# Fitting an antibody to a DoxX family protein

A site that mixes charged, polar and oily side chains poses a chemical problem: a binder must cover the nonpolar surface while replacing the water it strips from polar groups. Here the site lies on helices and a loop of a DoxX family protein from Actinomycetes, and the binder is an antibody Fv. All structures and binding outcomes below are computed, not measured.

Target: MSSHTAFPTDKISIAGTGLAIVGASHFVAPQAFAPITSPLFPDNTRAWTLRNGGAETAIGMALTDRRTRPIGWFGLAAYLGFLGFRALQAQR

Starting design: VH: QVQLQESGPGLVEPSGTLSLTCAVSGGSISRGAPWTWVRQTPGTGLEWIGEIRYTGKTNYNPSLKSRVTISVDKSKNQFSLKLSSVIAADTAAYYCARFPNSTQSFDYWGQGTLVTVSS VL: DIQMTQSPSSLSASVGDRVSITCRASQNIYTFFNWYQQKPGKAPKLLINAASTLQSGVPSRVSGSGSGTDFTLTISSLQSEDFATYYCQQVGDTPFTFGQGTKVEIK

Modelled complex:
Amino acid sequence: MSSHTAFPTDKISIAGTGLAIVGASHFVAPQAFAPITSPLFPDNTRAWTLRNGGAETAIGMALTDRRTRPIGWFGLAAYLGFLGFRALQAQR
Amino acid sequence: QVQLQESGPGLVEPSGTLSLTCAVSGGSISRGAPWTWVRQTPGTGLEWIGEIRYTGKTNYNPSLKSRVTISVDKSKNQFSLKLSSVIAADTAAYYCARFPNSTQSFDYWGQGTLVTVSS
Amino acid sequence: DIQMTQSPSSLSASVGDRVSITCRASQNIYTFFNWYQQKPGKAPKLLINAASTLQSGVPSRVSGSGSGTDFTLTISSLQSEDFATYYCQQVGDTPFTFGQGTKVEIK
Repeated sequence: MSSHTAFPTDKISIAGTGLAIVGASHFVAPQAFAPITSPLFPDNTRAWTLRNGGAETAIGMALTDRRTRPIGWFGLAAYLGFLGFRALQAQR
Repeated sequence: QVQLQESGPGLVEPSGTLSLTCAVSGGSISRGAPWTWVRQTPGTGLEWIGEIRYTGKTNYNPSLKSRVTISVDKSKNQFSLKLSSVIAADTAAYYCARFPNSTQSFDYWGQGTLVTVSS
Repeated sequence: DIQMTQSPSSLSASVGDRVSITCRASQNIYTFFNWYQQKPGKAPKLLINAASTLQSGVPSRVSGSGSGTDFTLTISSLQSEDFATYYCQQVGDTPFTFGQGTKVEIK
């Protein structure tokens, strides 16, 4: 429940929480992420599913807290860049 | 329904090259599923040989990597297996199969073809 | 490579029996695990993916359970069409590997 007043929610904190939930979901239902993971990571798909889940969880948590948010943004940019690089390699 | 059918010589001489083709019908070789070769012997059971994606990218079982080549011909909707320097232990039933990314399982298999390595 | 140890190697059973087949992975594979059925002269047929998800057309008497390293296929009331060889498979890491099979025979 909100405190004494209903404040507008922090949109970045909501997005960070969502990403952390998606990340943690990799450890519960890894097969649901197989369509995304296998094309970019055909070798060691299990390990990369878990690594990506861990990274997304950590990044999402970092984005949720304003104190750690700069680290979260840097982590997100690095993660997306890495995935983009893997996607370019998969097309070659 | 997607159907796969293996073809190729059933007898190969030792040190020769095993060459098989898998024809795909009822669907196309496209993104979303690697296409795979698996073999089976009574002694070693089912063994994953390797896979190829529609882009031509391959991934091979390390135990066979030095001798195996998988290729794809999208215009013929076929993919193929070549295994060089064959020995008696390569005698097996060879299957082609589809491995959808969404299920991470072999949902469609060919009927299989026996290849015997014998002089 | 991830080794899959399947047991028993064979079993004899009668129609109506409950049978269970187990498979153990040499390392944690979460639910990256499938079951196949194979009848003589035919290719393997997928029964279960993701350890427990039944494929379309597979009767409800067939079920799968487990995660991590220990997996079980159960047929609650064996029918004449269930006499076959069953294989487990891991798909978390290449090379994908299979168990050696369990032959289910008529007693």

Numbering runs sequentially along each chain. Binder residues are labelled heavy or light; all others are the target's. The starting design is the first current lead.

## Heavy S102T, heavy Q104E and light F32W

Heavy Ser102 grazes Pro35, heavy Gln104 rests against Ala34, and light Phe32 covers Pro30 and Arg46. The mutant's predicted interaction keeps about the strength of the current lead, which stays.

The pose shifts: heavy Glu104 meets Arg46 and light Trp32 adds Gln31 and Leu50. Hydrogen bonds lost elsewhere may offset these gains.

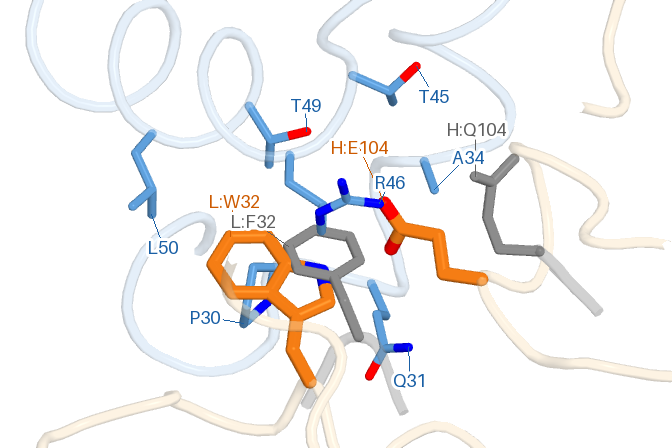
Light F32W and heavy Q104E, old side chains gray and new orange, with target residues including Pro30 and Arg46 in blue. Each close-up shows one of several predicted models, with close polar atoms joined by dashes; the text follows the consensus of the predictions, so the two can differ.

## Light G92K

Light Gly92 forms backbone hydrogen bonds with Thr45 and Arg46. The modelled interface is worse than the current lead's.

No reliable pose emerges. Lysine may crowd a close backbone approach that glycine allows.

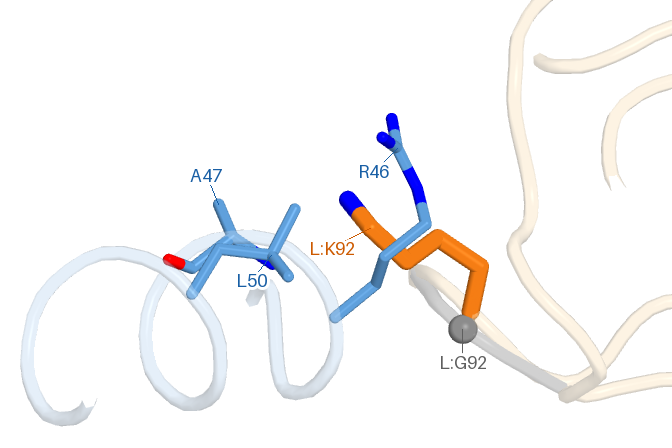
Light G92K, laid onto the earlier pose, near Arg46, Ala47 and Leu50.

## Light F32W and light G92K

Light Phe32 and light Gly92 both contact Arg46. Under the paired mutations, predicted affinity goes down.

The placement is again uncertain, so the larger ring apparently cannot compensate for the lysine.

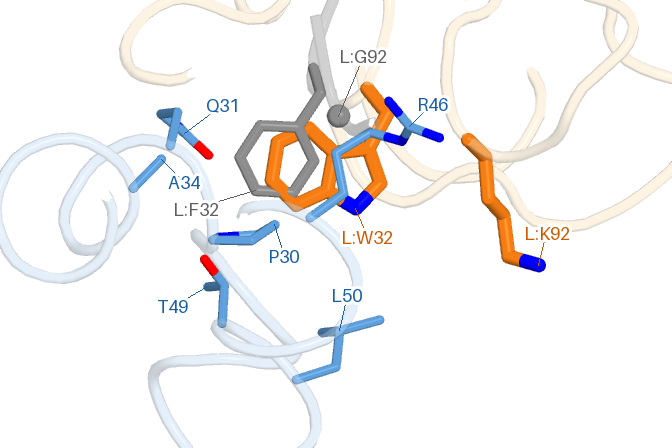
Light F32W and G92K near Pro30, Arg46 and Leu50.

## Heavy G32Y, heavy S102T and light F32W

Heavy Gly32 has no lasting contact, heavy Ser102 brushes Pro35, and light Phe32 lies against Pro30 and Arg46. The complex is predicted to be looser than with the current lead.

No dependable pose results. Heavy G32Y is the likeliest cause, since the other mutations were tolerated in the first mutant.

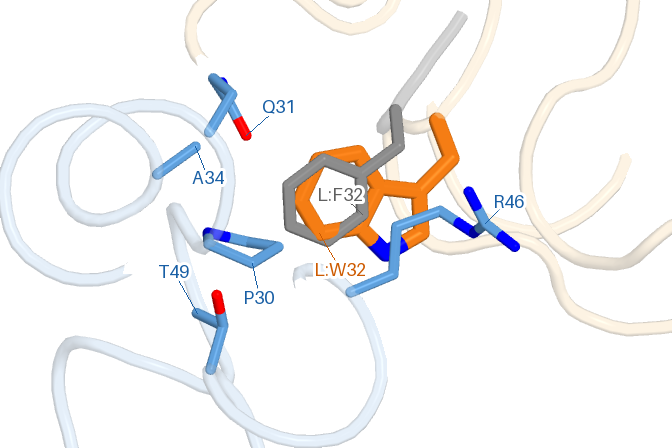
Light F32W near Pro30, Gln31 and Arg46.

## Heavy P34W, heavy N101Q and light F32W

Heavy Pro34 makes no stable contact, heavy Asn101 hydrogen-bonds to Ser38 and touches Pro39, and light Phe32 covers Pro30 and Arg46. These mutations are predicted to strengthen binding, and the mutant becomes the current lead.

In a shifted pose, heavy Trp34 and heavy Gln101 hydrogen-bond to the Pro42 backbone, and heavy Arg53 forms a salt bridge with Asp43. Light Trp32 extends to Gln31, Ala34 and Thr49. Gripping both loop and helices probably helps, though no single mutation can be credited.

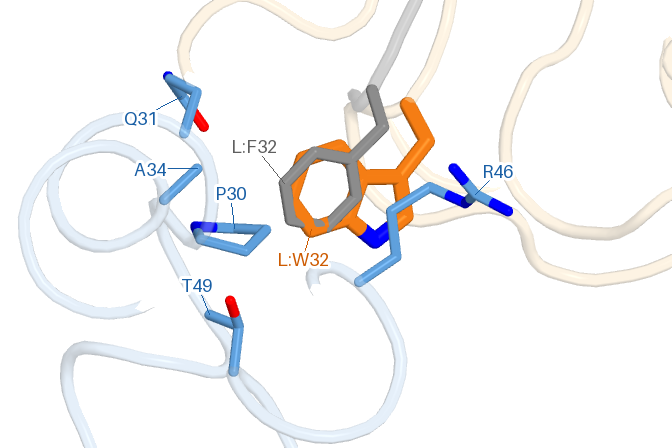
Light F32W with Pro30, Gln31, Ala34, Arg46 and Thr49.

## Heavy Y54W, heavy Q101H and light T31N

Heavy Tyr54 skims Arg92, heavy Gln101 bonds to the Pro42 backbone, and light Thr31 hydrogen-bonds to Gln31. The computed interaction loses strength against the current lead.

Heavy Trp54 finds no steady partner, while light Asn31 bonds to the Gln31 backbone. Heavy His101 touches Ser38 and Pro42, but both it and heavy Trp34 lack the Pro42 hydrogen bond, which may explain the decline.

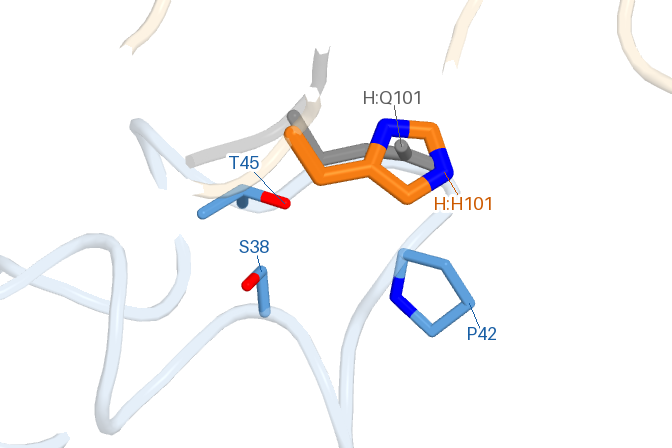
Heavy Q101H beside Ser38, Pro42 and Thr45.

## Heavy Q104E

Heavy Gln104 now lies against Arg46 and hydrogen-bonds to it. The modelled interface improves, making this mutant the current lead.

Glutamate has nearly glutamine's shape but carries a negative charge, and it forms a salt bridge with Arg46. That pairing probably outweighs losses elsewhere, including heavy Trp34's bond to Pro42.

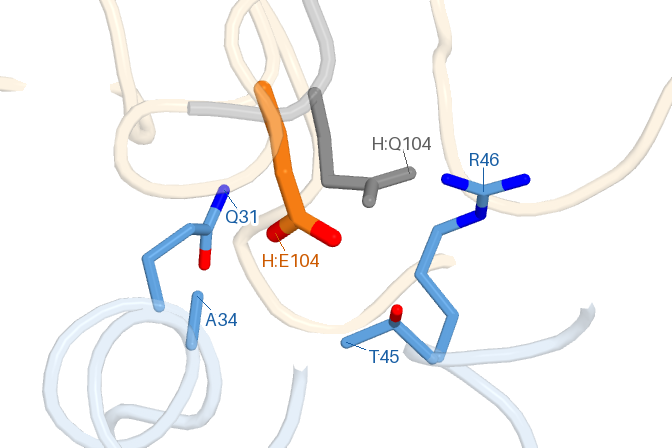
Heavy Q104E with Ala34, Thr45 and Arg46.

## Heavy W34I, heavy R53Y and light T31S

Heavy Trp34 rests on Asp43, heavy Arg53 pairs with its charge, and light Thr31 hydrogen-bonds to Gln31. Predicted affinity falls sharply.

Heavy Tyr53 bonds to the Pro42 backbone, but the salt bridge is gone, heavy Ile34 loses contact, and light Ser31 only grazes Gln31. The new bond apparently cannot repay these losses.

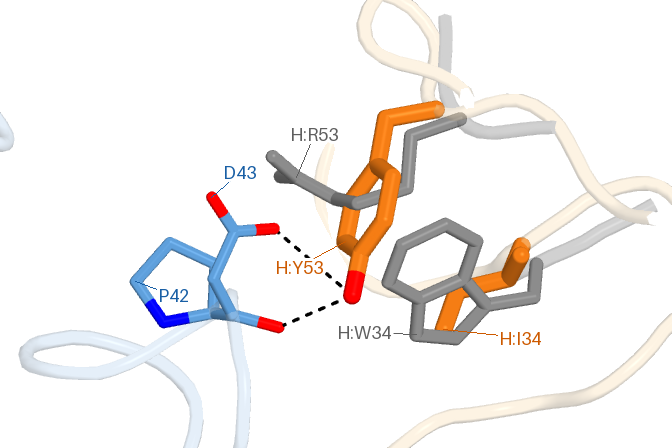
Heavy R53Y and W34I beside Pro42 and Asp43.

## Heavy Y54F and light G92D

Heavy Tyr54 has no persistent contact, and light Gly92 now just brushes Arg46. The complex is expected to be far looser than with the current lead.

No clear pose emerges. Aspartate, like the oppositely charged lysine, accompanies a loss at light position 92, suggesting a constraint of space or backbone shape, although heavy Y54F may contribute.

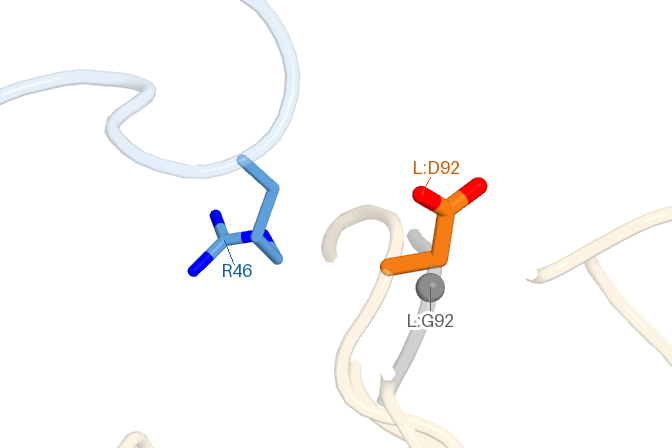
Light G92D near Arg46.

## Light Y30S

Light Tyr30 lies across Phe27, Pro30 and Leu50. The mutation is predicted to weaken binding greatly.

The binder cannot be placed with confidence. Serine is probably too small and polar to cover this hydrophobic patch.

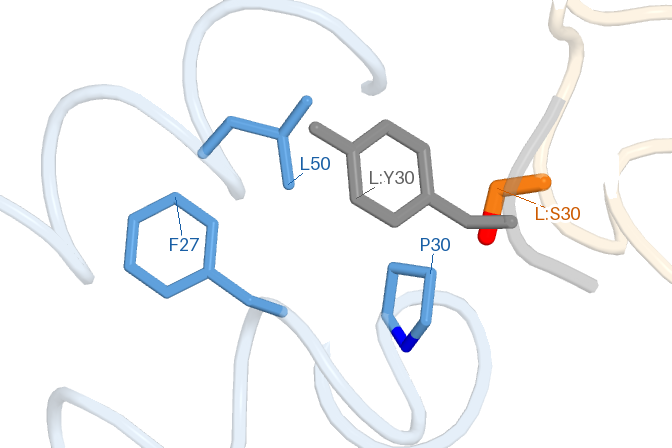
Light Y30S near Phe27, Pro30 and Leu50.

## Light T31S and light W32Y

Light Thr31 bonds to Gln31, and light Trp32 spans Pro30, Gln31, Arg46 and Leu50. The predicted interaction loses much of its strength.

The pose is unresolved. Both mutations are conservative, yet both shrink a side chain, plausibly leaving gaps around Gln31.

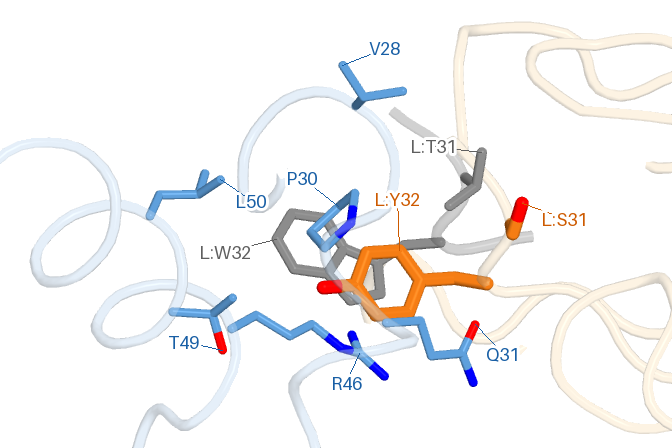
Light W32Y and T31S near Pro30, Gln31, Arg46 and Leu50.

## Heavy F99L

Heavy Phe99 makes only glancing contact with Arg46. The modelled interface is far worse than the current lead's.

No reliable pose remains, and so slight a contact does not explain the loss. The ring may support the binder's own loop structure.

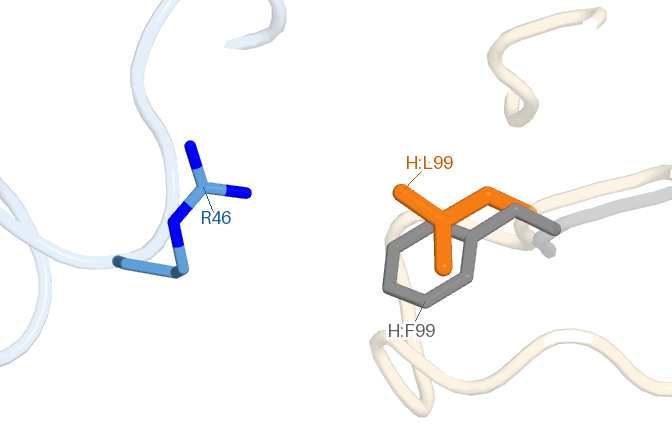
Heavy F99L near Arg46.

## Heavy K57Y, light F33L and light V91I

Heavy Lys57 lies against Asp43, light Phe33 skims Gln31, and light Val91 bonds to Arg46 through its backbone. Computed affinity drops steeply.

Without a trustworthy pose, the cause is unclear. Removing a positive charge near Asp43 or a ring that may brace the light chain loop could each matter.

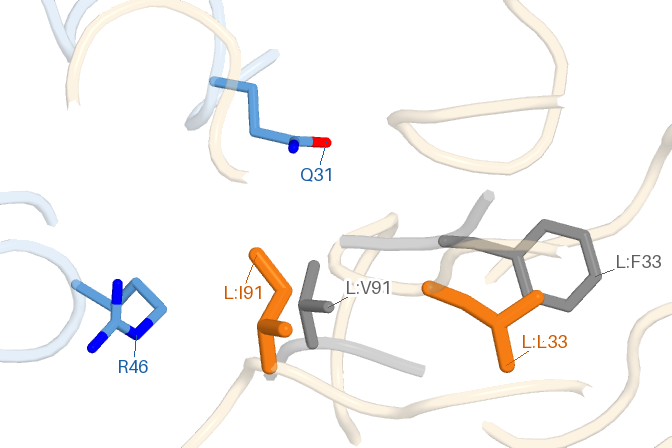
Light V91I and F33L near Gln31 and Arg46.

## Heavy R53H and heavy F99L

Heavy Arg53 touches Pro42 and pairs with Asp43, while heavy Phe99 grazes Arg46. The predicted complex is far looser than with the current lead.

Neither replacement holds a contact. Histidine is shorter and mostly neutral, so the lost salt bridge may add to the damage, but heavy F99L alone already causes a large loss.

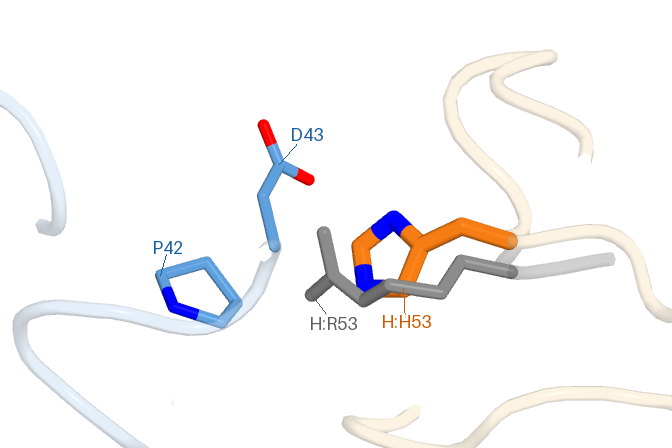
Heavy R53H beside Pro42 and Asp43.

## Light V91I

Light Val91 hydrogen-bonds to Arg46 through its backbone. The mutation is predicted to leave binding about unchanged, and the current lead stays.

Isoleucine keeps that bond, which needs no particular side chain. This tolerance points toward heavy K57Y or light F33L in the earlier triple mutant.

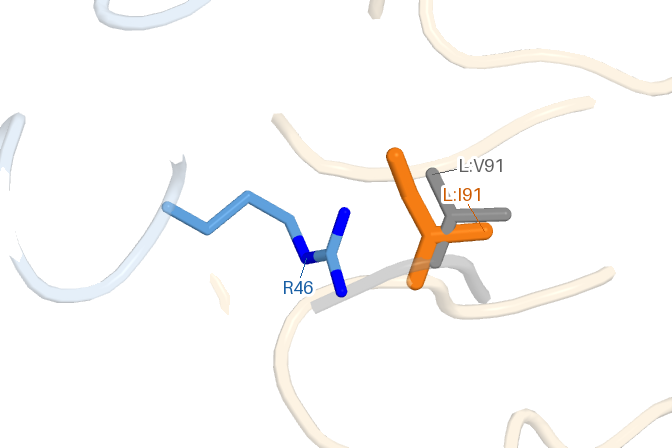
Light V91I beside Arg46.

## Heavy S102T and light V91I

Heavy Ser102 lightly touches Gln31, Ala34 and Pro35, and light Val91 bonds to Arg46. The modelled interface is better, and both mutations enter the current lead.

Heavy Thr102 settles against Pro35, while light Ile91 keeps its backbone bond. Since light V91I alone is neutral, threonine's extra methyl group meeting the proline ring probably supplies the gain, at least in this background.

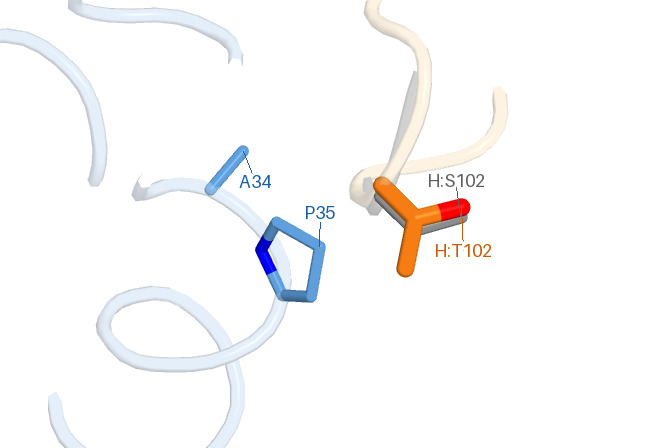
Heavy S102T with Ala34 and Pro35.

## Light A50N

Light Ala50 sits against Gln31. Under this mutation, predicted affinity goes down.

Light Asn50, heavy Thr103 and heavy Glu104 gain backbone hydrogen bonds to Gln31, but light Thr31 loses its bonds there. The larger side chain seems to disturb a better arrangement.

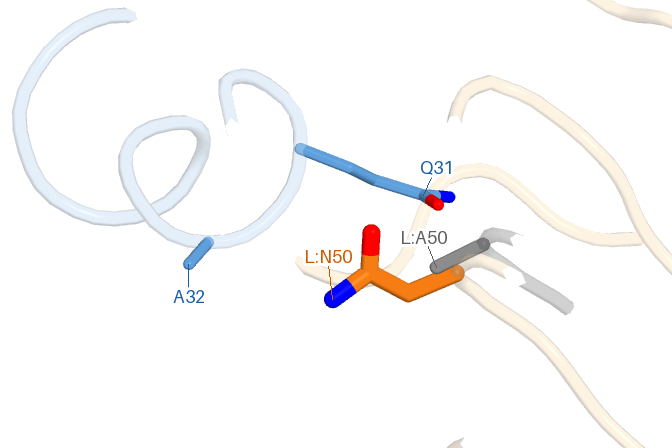
Light A50N beside Gln31 and Ala32.

## Heavy S30D

Heavy Ser30 has no sustained contact with the target. The complex is predicted to be about as tight as before, so the current lead stays.

Aspartate finds no partner either, probably because it lies too far away.

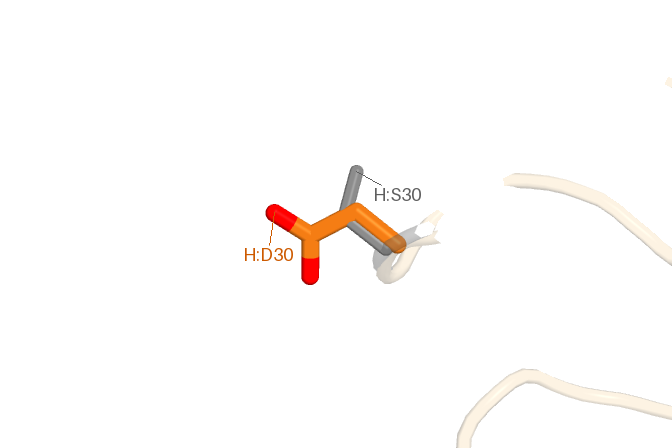
Heavy S30D, with no target residue close enough to draw.

## The final design and what the target favors

The best design carries heavy P34W, N101Q, S102T and Q104E with light F32W and V91I. Its interface is confidently modelled, and its predicted binding is far better than the starting design's.

Final design: VH: QVQLQESGPGLVEPSGTLSLTCAVSGGSISRGAWWTWVRQTPGTGLEWIGEIRYTGKTNYNPSLKSRVTISVDKSKNQFSLKLSSVIAADTAAYYCARFPQTTESFDYWGQGTLVTVSS VL: DIQMTQSPSSLSASVGDRVSITCRASQNIYTWFNWYQQKPGKAPKLLINAASTLQSGVPSRVSGSGSGTDFTLTISSLQSEDFATYYCQQIGDTPFTFGQGTKVEIK

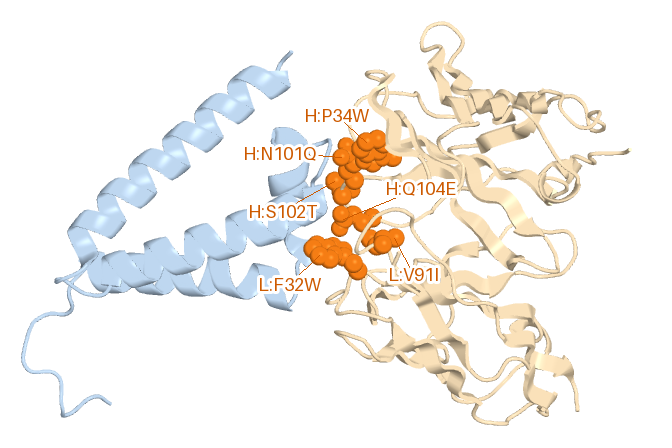
The final complex, target pale blue and binder pale orange, with side chains that differ from the start as orange spheres.

The predictions favor complementary charges: heavy Glu104 for Arg46, and heavy Arg53 for Asp43, flanked by heavy Trp34 and heavy Lys57. They favor large aromatics on the nonpolar surface, with light Tyr30 on Phe27 and Leu50, and light Trp32 reaching from Pro30 to Arg46 and Leu50. Finer fit comes from heavy Gln101 bonding to the Pro42 backbone, light Thr31 bonding to Gln31, and heavy Thr102 resting on Pro35.

They disfavor shrinking the aromatics, including heavy Phe99 despite its slight contact, enlarging light Ala50 to asparagine, or putting a charged side chain in place of light Gly92. Mutants that remove positive charge near Asp43 also fare poorly, though that change is never tested alone.